The target is an SCP2 sterol-binding domain-containing protein from an Alphaproteobacteria bacterium.

Target sequence: MYSVGMSLEDLQQKIMTKLSLAPPLGAKIKFDCGEDGLILLDGTGPAPVFSTGAAAEAEADTTMHCTAETLRGIAAGTTDPTLAYMTGSLRIEGSLGYALKLAGILGD

Starting nanobody binder, numbered sequentially along the chain: QVQLVESGGGSVQAGGSLRLSCAASGRTGGILGMAWFRQAPGKERENVAVIAYSSGITYYAESVKGRFTISRDNAKNTVYLQMNSLKPEDTAVYYCAALVYDKSYDPYGNAEMYWGQGTQVTVSS

The predicted pose of the binder on its target:
């Protein structure tokens, strides 16, 4: 079975679905999934906005570094974000509080 | 602020058992998870076990799975590391760590890792 891995597009849709059911995040969060790509989530407005490519290089309050698999697990509620951080599967630059807040929203 | 104090370290022969304790004090209401790390001479500090407070889910390093158990006493803000079937390779200083979130700081809140001073575990062959 060949798996390209879950696309960042699929991850974006899952994140959007979870965020639409929660209060606004109040922050910009960057997802750096290495070879799988870079996404900027602007959660400062009434609805979340995703950017890719050059627009995703804008400044963020927090950058989350992890594999797409780890991010998918967090978004699906199958990976505990506290465990991911404390074990090193999730590395965070910038605001740790906002990253953990987002991960909590996603894991619901 | 959170302070962590480890206890229960000591010397034991291979095959033996030890139980480490880590008591947390201070502003402990924001603890999100607690962990044990260890550092052997000449090696980098490594994660041993983690317990996430909200979910109760645990993690173990592959080298200790089936031999070590992390557990928590909710009433006492204390975590334990039960170490069974000890090997000379388990010799290290063991550190307790806590990830603590503090919303009182600003609108975003903040999270920090706090560390204990460590307790020595020595396993002789």
């Amino acid at each position: 079975m060949y798996s390209v891995g879950m696309s960042l597009e699929d991850l974006q849709q899952k994140i959007m679905t979870k965020l639409s059911l929660a209060p606004p995040l109040g922050a910009k969060i960057k997802f750096d999934c290495g070879e799988d790509g870079l996404i900027l989530l602007d959660g400062t407005g009434p609805a979340p906005v995703f950017s890719t490519g050059a627009a995703a290089e804008a400044e963020a309050d927090t950058t989350m570094h992890c594999t797409a698999e780890t991010l998918r697990g967090i978004a699906a509620g199958t990976t505990d974000p506290t465990l991911a951080y404390m074990t090193g599967s999730l590395r965070i630059e910038g605001s740790l509080g906002y990253a953990l807040k987002l991960a909590g929203i996603l894991g619901d | 602020q959170v302070q962590l104090v480890e206890s229960g370290g000591g010397s034991v022969q291979a095959g033996g058992s030890l139980r480490l304790s880590c008591a947390a004090s201070g502003r402990t209401g924001g603890i999100l998870g607690m962990a044990w790390f260890r550092q052997a001479p000449g090696k980098e500090r490594e994660n041993v076990a983690v317990i996430a407070y909200s979910s109760g889910i645990t993690y173990y390093a592959e080298s200790v799975k089936g031999r070590f158990t992390i557990s928590r006493d909710n009433a006492k803000n204390t975590v334990y590391l039960q170490m069974n079937s000890l090997k000379p390779e388990d010799t290290a200083v063991y550190y307790c760590a806590a990830l603590v979130y503090d919303k009182s700081y600003d609108p975003y809140g903040n999270a920090e890792m706090y560390w204990g001073q460590g307790t020595q575990v020595t396993v002789s062959s």

All structures and effects on binding here are computed predictions, not measured results.

The binder's Tyr59, in CDR2, packs against target Leu83 and Thr87, while Tyr101, in CDR3, lies against target Gly97. Would a variant with Tyr59Asp and Tyr101Asp be a stronger or a weaker candidate for binding? Weaker, the prediction suggests. Asp59 only grazes Leu83, and Asp101 makes no lasting contact, although binder Val50 now reaches Thr87. Short, charged side chains probably cover these uncharged surfaces poorly.

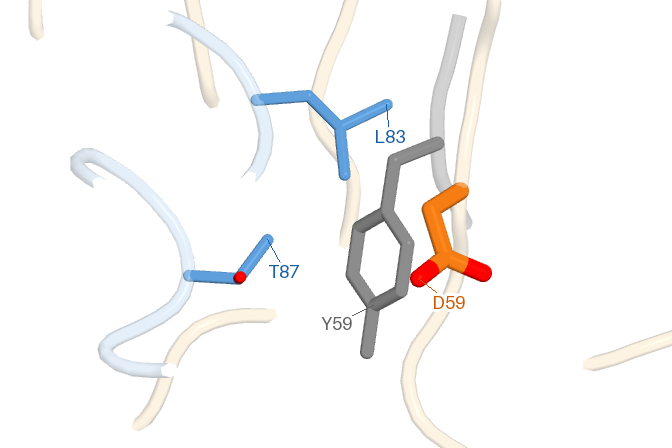
Tyr59Asp beside target Leu83 and Thr87, with the old side chain gray, the new one orange and target residues blue. Throughout, dashed lines are the polar contacts of just the one model drawn; only those that persist from model to model count as bonds in the text.

Next to the binder's Tyr59, Thr58 brushes target Leu83. Do Thr58Pro and Tyr59Phe weaken or strengthen predicted binding? Neither; it holds steady, and the starting design remains the running best. Pro58 still brushes Leu83, and Phe59 packs against Thr87 but no longer Leu83. The tyrosine's hydroxyl appears dispensable.

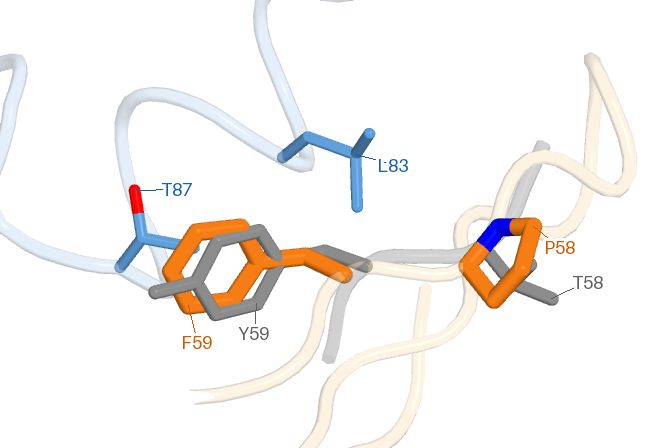
Tyr59Phe and Thr58Pro with target Leu83 and Thr87.

The binder's Met34, in CDR1, grazes target Met86, and its Tyr108, in CDR3, rests on target Tyr98. Do Met34Gln and Tyr108Leu compromise modelled binding relative to the running best? No, they match it, and are not kept. Both new residues preserve the old contacts, suggesting that Tyr98 does not need an aromatic partner.

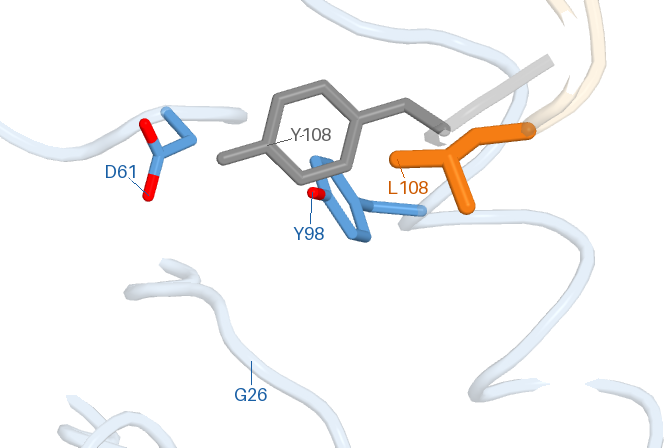
Tyr108Leu with target Tyr98, Gly26 and Asp61.

The binder's Ser54 in CDR2 and Lys103 in CDR3 have no stable target contact, and Thr58 only skims target Leu83. Would Ser54Lys, Thr58Ile and Lys103Glu make a stronger or a weaker candidate? Stronger, by prediction, and this becomes the running best. Lys54 forms a salt bridge with target Asp108, while Ile58 still skims Leu83 and Glu103 stays unengaged. The new charge pair is a plausible reason, but the trial cannot separate the three changes.

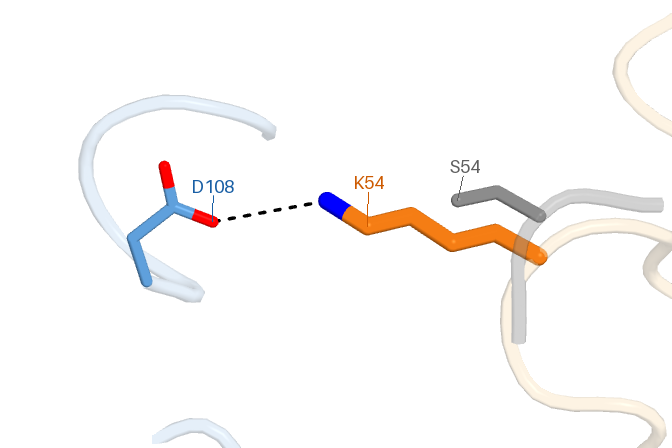
Ser54Lys with target Asp108.

Gly109, in the binder's CDR3, has no lasting contact with the target. Does Gly109Pro weaken or strengthen binding? It is predicted to strengthen it, and joins the running best. Pro109 packs against target Gly97, Tyr98 and Lys101, and binder Tyr101 gains contact with target Leu100. Proline probably supplies a compact nonpolar surface against this helix while stiffening the binder's loop.

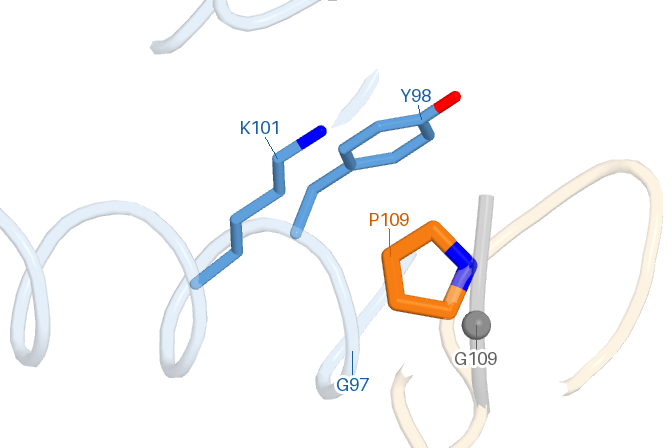
Gly109Pro with target Gly97, Tyr98 and Lys101.

The binder's Leu32, in CDR1, packs against target Thr82; Ile57, in CDR2, now grazes target Asp80 and Leu83; and Ala111, in CDR3, sits against target Leu96. Do Leu32Glu, Ile57Lys and Ala111Val compromise predicted binding? Yes, severely. Glu32 hardly reaches Thr82, Lys57 hydrogen-bonds to the backbone of target Thr78, and Val111 contacts target Leu96 and Leu100. Binder Leu99, Pro109 and Met113 lose their packing with target Leu100, Tyr98 and Tyr85, respectively. Valine may crowd CDR3 out of place, though the charge at 32 could also be responsible.

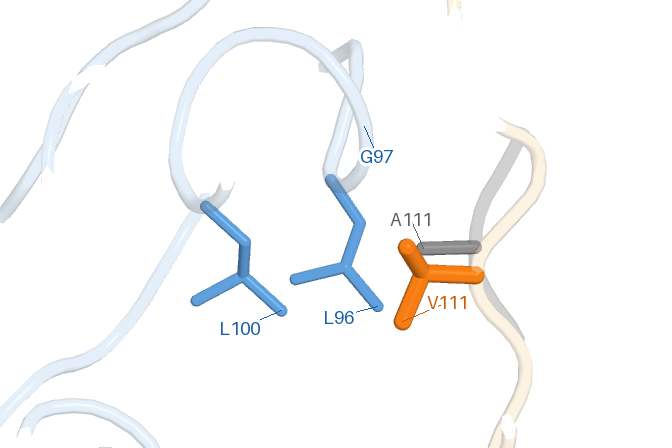
Ala111Val with target Leu96, Gly97 and Leu100.

Given the light contact of the binder's Ile57 with target Asp80 and Leu83, would Ile57Arg make a stronger or a weaker candidate? Neither; the two are computed to be about equivalent, and isoleucine stays. Arg57 hydrogen-bonds to the backbone of target Thr78, perhaps just offsetting the contacts given up. This position evidently has room for a long, positive side chain.

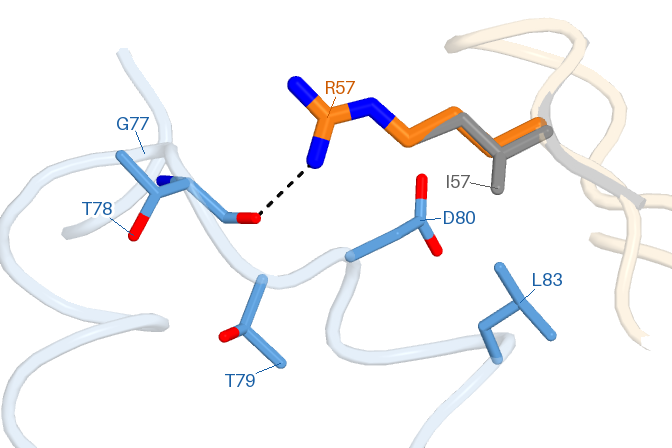
Ile57Arg with target Thr78, Asp80 and Leu83.

In the binder, Leu32 rests on target Thr82, Gly33 skims target Thr82 and Met86, and Ile57 brushes target Asp80 and Leu83. Do Leu32Val, Gly33Asp and Ile57Leu weaken or strengthen modelled binding? They weaken it. Val32 only grazes Thr82, while Leu57 packs against Leu83. Asp33 hydrogen-bonds to Thr82 and packs against it and Met86, but lies near the like-charged Asp80. Binder Asn47 loses its hydrogen bond to the Met86 backbone, and Val50 and Ala52 come off target Thr87 and Thr82. Repulsion and crowding at 33 may outweigh the gains.

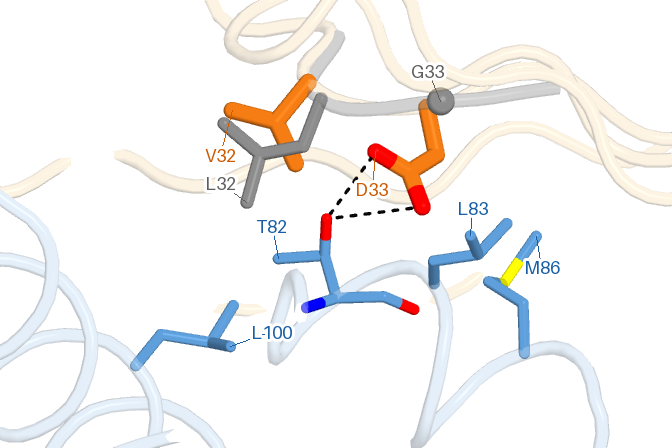
Gly33Asp and Leu32Val with target Thr82, Leu83 and Met86.

The binder's Leu99, in CDR3, nestles among target Thr82, Tyr85, Met86 and Leu100. Binder Ile57 skims target Asp80 and Leu83, and Tyr59 covers Leu83 and Thr87. Do Ile57Leu, Tyr59Arg and Leu99Arg compromise expected binding? Yes, by a wide margin. Leu57 packs against Asp80, Arg59 only grazes the tyrosine's partners, and Arg99 retains Tyr85 and Met86, hydrogen-bonding to the Tyr85 backbone. The binder shifts, gaining contacts through Ala52, Tyr101 and Ala111 but losing others through Leu32, Asn47 and Val50. A charge in the largely nonpolar site around 99 is a likely cause.

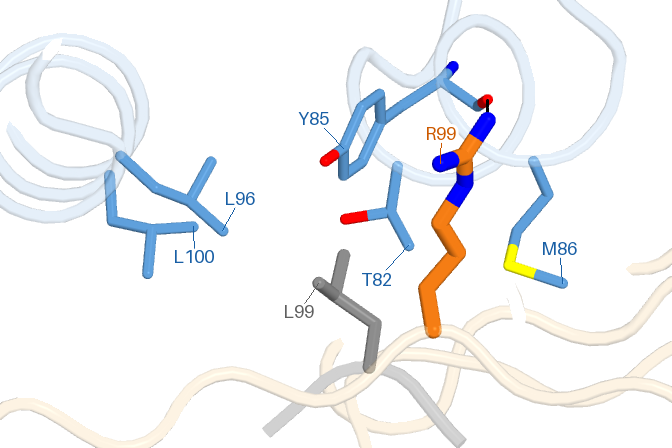
Leu99Arg with target Thr82, Tyr85, Met86, Leu96 and Leu100.

The binder's Ile58 grazes target Leu83, Leu99 sits among target Thr82, Tyr85, Met86 and Leu100, and Pro109 meets target Gly97, Tyr98 and Lys101. Would Ile58Val, Leu99Arg and Pro109Val make a stronger or a weaker candidate? Far weaker, according to the prediction. The variant cannot be placed reliably on the target, so its contacts are unknown. Arg99 is again suspect, although losing the proline may contribute.

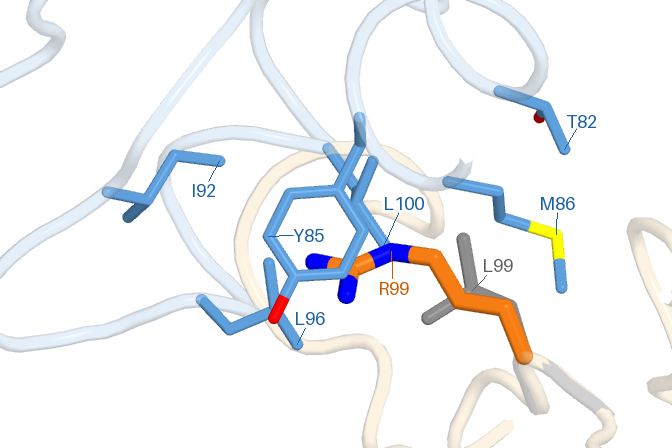
Leu99Arg, with the variant laid onto the earlier design's pose, near target Tyr85, Met86 and Leu100.

With the binder's Tyr59 spanning target Leu83 and Thr87, does Tyr59Leu weaken or strengthen predicted binding? It weakens it. Leu59 holds only Leu83. Binder Ala52 gains contact with Leu83, but Leu32 leaves target Thr82, Val50 leaves Thr87, and Asn47 loses its hydrogen bond to target Met86. Leucine may subtly alter how the binder sits on this helix.

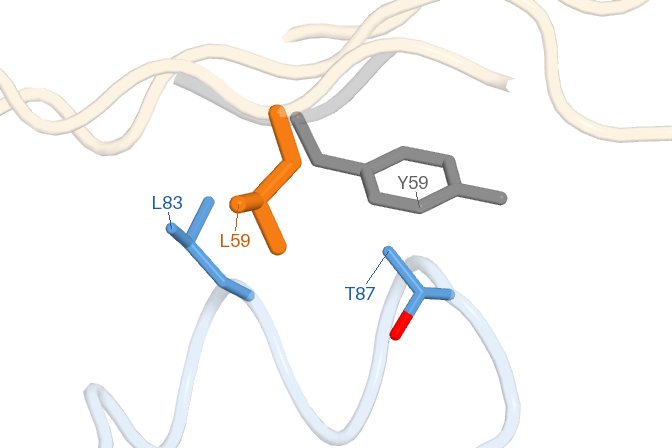
Tyr59Leu with target Leu83 and Thr87.

The binder's Pro109 lies against target Gly97, Tyr98 and Lys101. Does Pro109Ile compromise modelled binding relative to the running best? Yes, it does. Ile109 retains only Tyr98, which binder Tyr108 no longer packs against. Being nonpolar is apparently insufficient here; proline's shape or backbone restraint probably matters.

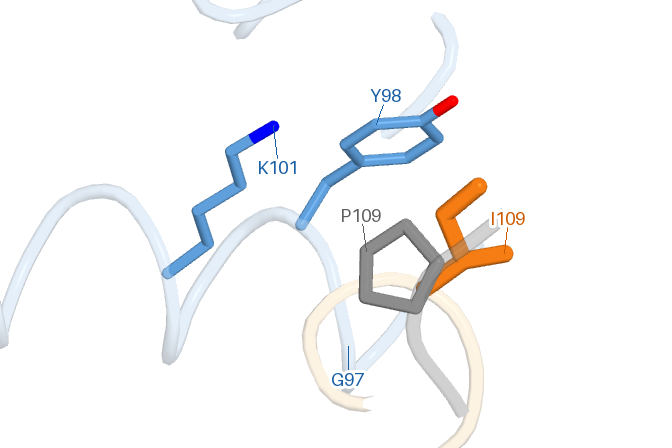
Pro109Ile with target Gly97, Tyr98 and Lys101.

The binder's Tyr108 leans on target Tyr98. Would the Tyr108Val variant be a stronger or a weaker candidate? Neither; it is predicted to be equivalent, and is not adopted. Val108 keeps the contact, and the backbone of binder Pro107 gains a hydrogen bond to Tyr98. As with leucine, a smaller side chain seems sufficient.

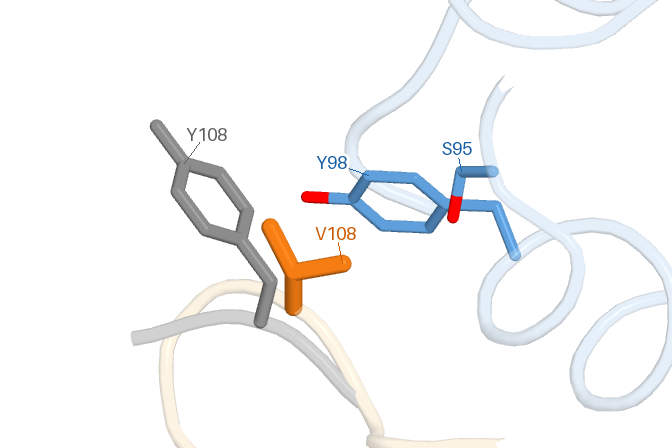
Tyr108Val with target Ser95 and Tyr98.

The binder's Leu32 packs against target Thr82, Ala35 brushes target Met86, and Tyr101 covers target Gly97, Leu100 and Lys101. Do Leu32Ile, Ala35Met and Tyr101Trp weaken or strengthen computed binding? They weaken it. Ile32 only skims Thr82 and Leu100, Met35 packs against Met86, and Trp101 gives up Gly97. Binder Asn47 loses its hydrogen bond, and Leu99 comes off Thr82. The extra bulk may disturb a close fit, though no one change can be singled out.

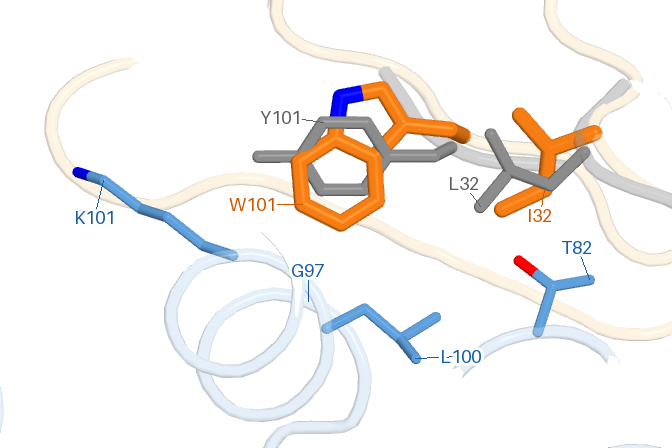
Tyr101Trp and Leu32Ile with target Thr82, Gly97, Leu100 and Lys101.

The binder's Tyr59 contacts target Leu83 and Thr87, and its Tyr108 contacts target Tyr98. Do Tyr59Thr and Tyr108Thr compromise predicted binding? No, they match the running best, which stays unchanged. Thr59 packs against Leu83 and Thr108 against Tyr98, so neither position seems to require a ring. Leu59 also held only Leu83 yet fared worse, so that contact does not explain the difference; threonine may disturb its neighbors less.

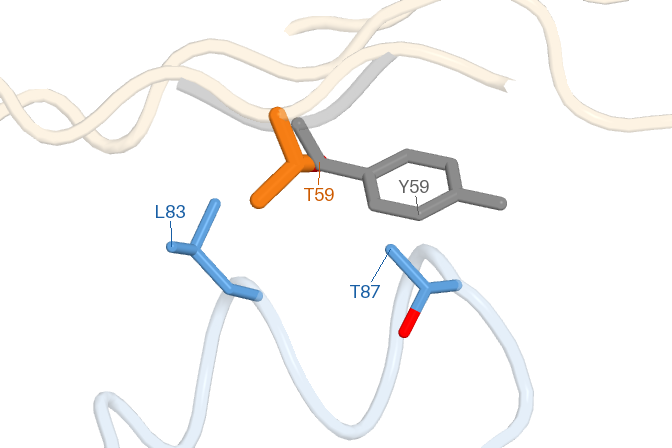
Tyr59Thr with target Leu83 and Thr87.

The binder's Ile57 grazes target Asp80 and Leu83, while Tyr101 packs against target Gly97, Leu100 and Lys101. Would Ile57Pro and Tyr101Asn make a stronger or a weaker candidate? Weaker, in the prediction. Pro57 packs more closely against Asp80 and Leu83, but Asn101 has no stable contact, and binder Leu32 and Tyr108 come off target Thr82 and Tyr98. Losing the broad ring at 101 is a plausible cause, echoing the trial with aspartate there.

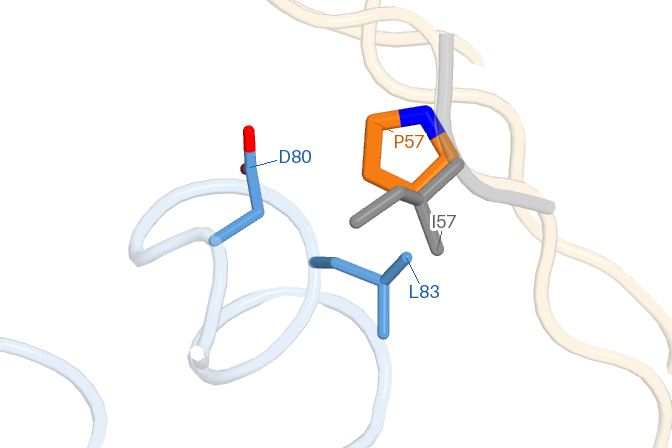
Ile57Pro with target Asp80 and Leu83.

In the binder's CDR3, Tyr105 makes no lasting target contact and Pro107 skims target Tyr98. Do Tyr105Asp and Pro107Gly weaken or strengthen predicted binding? They strengthen it, giving a new running best. Asp105 stays unengaged and Gly107 merely brushes target Lys101, so direct contacts do not explain the gain. A change in the loop's flexibility or charge might.

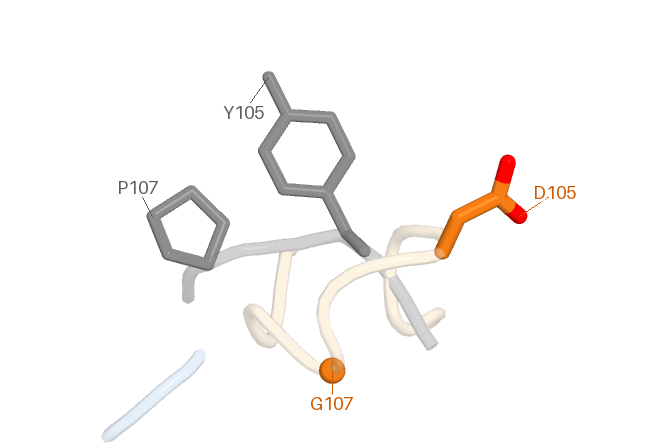
Pro107Gly and Tyr105Asp, with the old binder laid onto the new pose and no target residue close enough to draw.

This design is the best overall, carrying Ser54Lys, Thr58Ile, Lys103Glu, Tyr105Asp, Pro107Gly and Gly109Pro. It is predicted to be far better than the start, with a confidently modelled interface.

Final sequence: QVQLVESGGGSVQAGGSLRLSCAASGRTGGILGMAWFRQAPGKERENVAVIAYKSGIIYYAESVKGRFTISRDNAKNTVYLQMNSLKPEDTAVYYCAALVYDESDDGYPNAEMYWGQGTQVTVSS

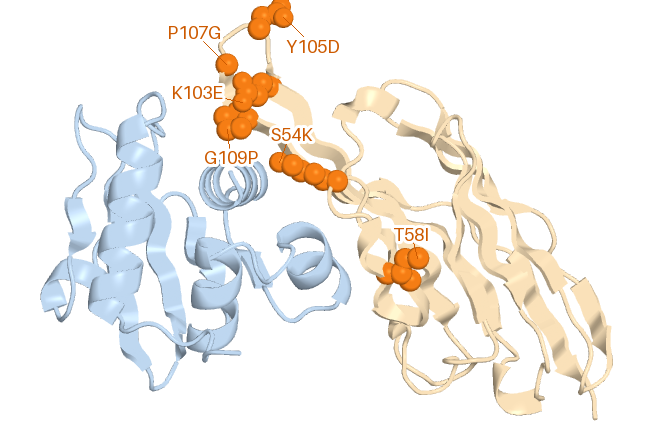
The final complex, with the target pale blue, the binder pale orange and the side chains that differ from the start as orange spheres.

The predictions favor close, mostly nonpolar packing across two helical stretches of this target. Target Thr82, Leu83, Tyr85, Met86 and Thr87 are covered by binder Leu32, Val50, Ala52, Ile57, Tyr59, Leu99 and Met113. Target Leu96, Gly97, Tyr98, Leu100 and Lys101 are covered by binder Tyr101, Tyr108, Pro109 and Ala111, with Leu99 bridging both stretches. Polar links complete the interface, from binder Lys54 to target Asp108, Ser55 to Asp80, and framework Asn47 to the Met86 backbone.

In the binder, the clearest predicted preference is proline at 109, the only improvement isolated in a trial. Combined changes also point to leucine at 32 and 99, tyrosine at 101, small residues at 33, 35 and 111, and a positive charge at 54. Position 57 accepts arginine, 108 accepts leucine, valine or threonine, and 59 accepts phenylalanine or threonine in the pairs tried. The predictions disfavor leucine at 59, isoleucine at 109 and, less certainly, a charge at 99, an acid near target Asp80, short polar residues at 101, and added bulk that gains a local contact at the expense of the surrounding fit.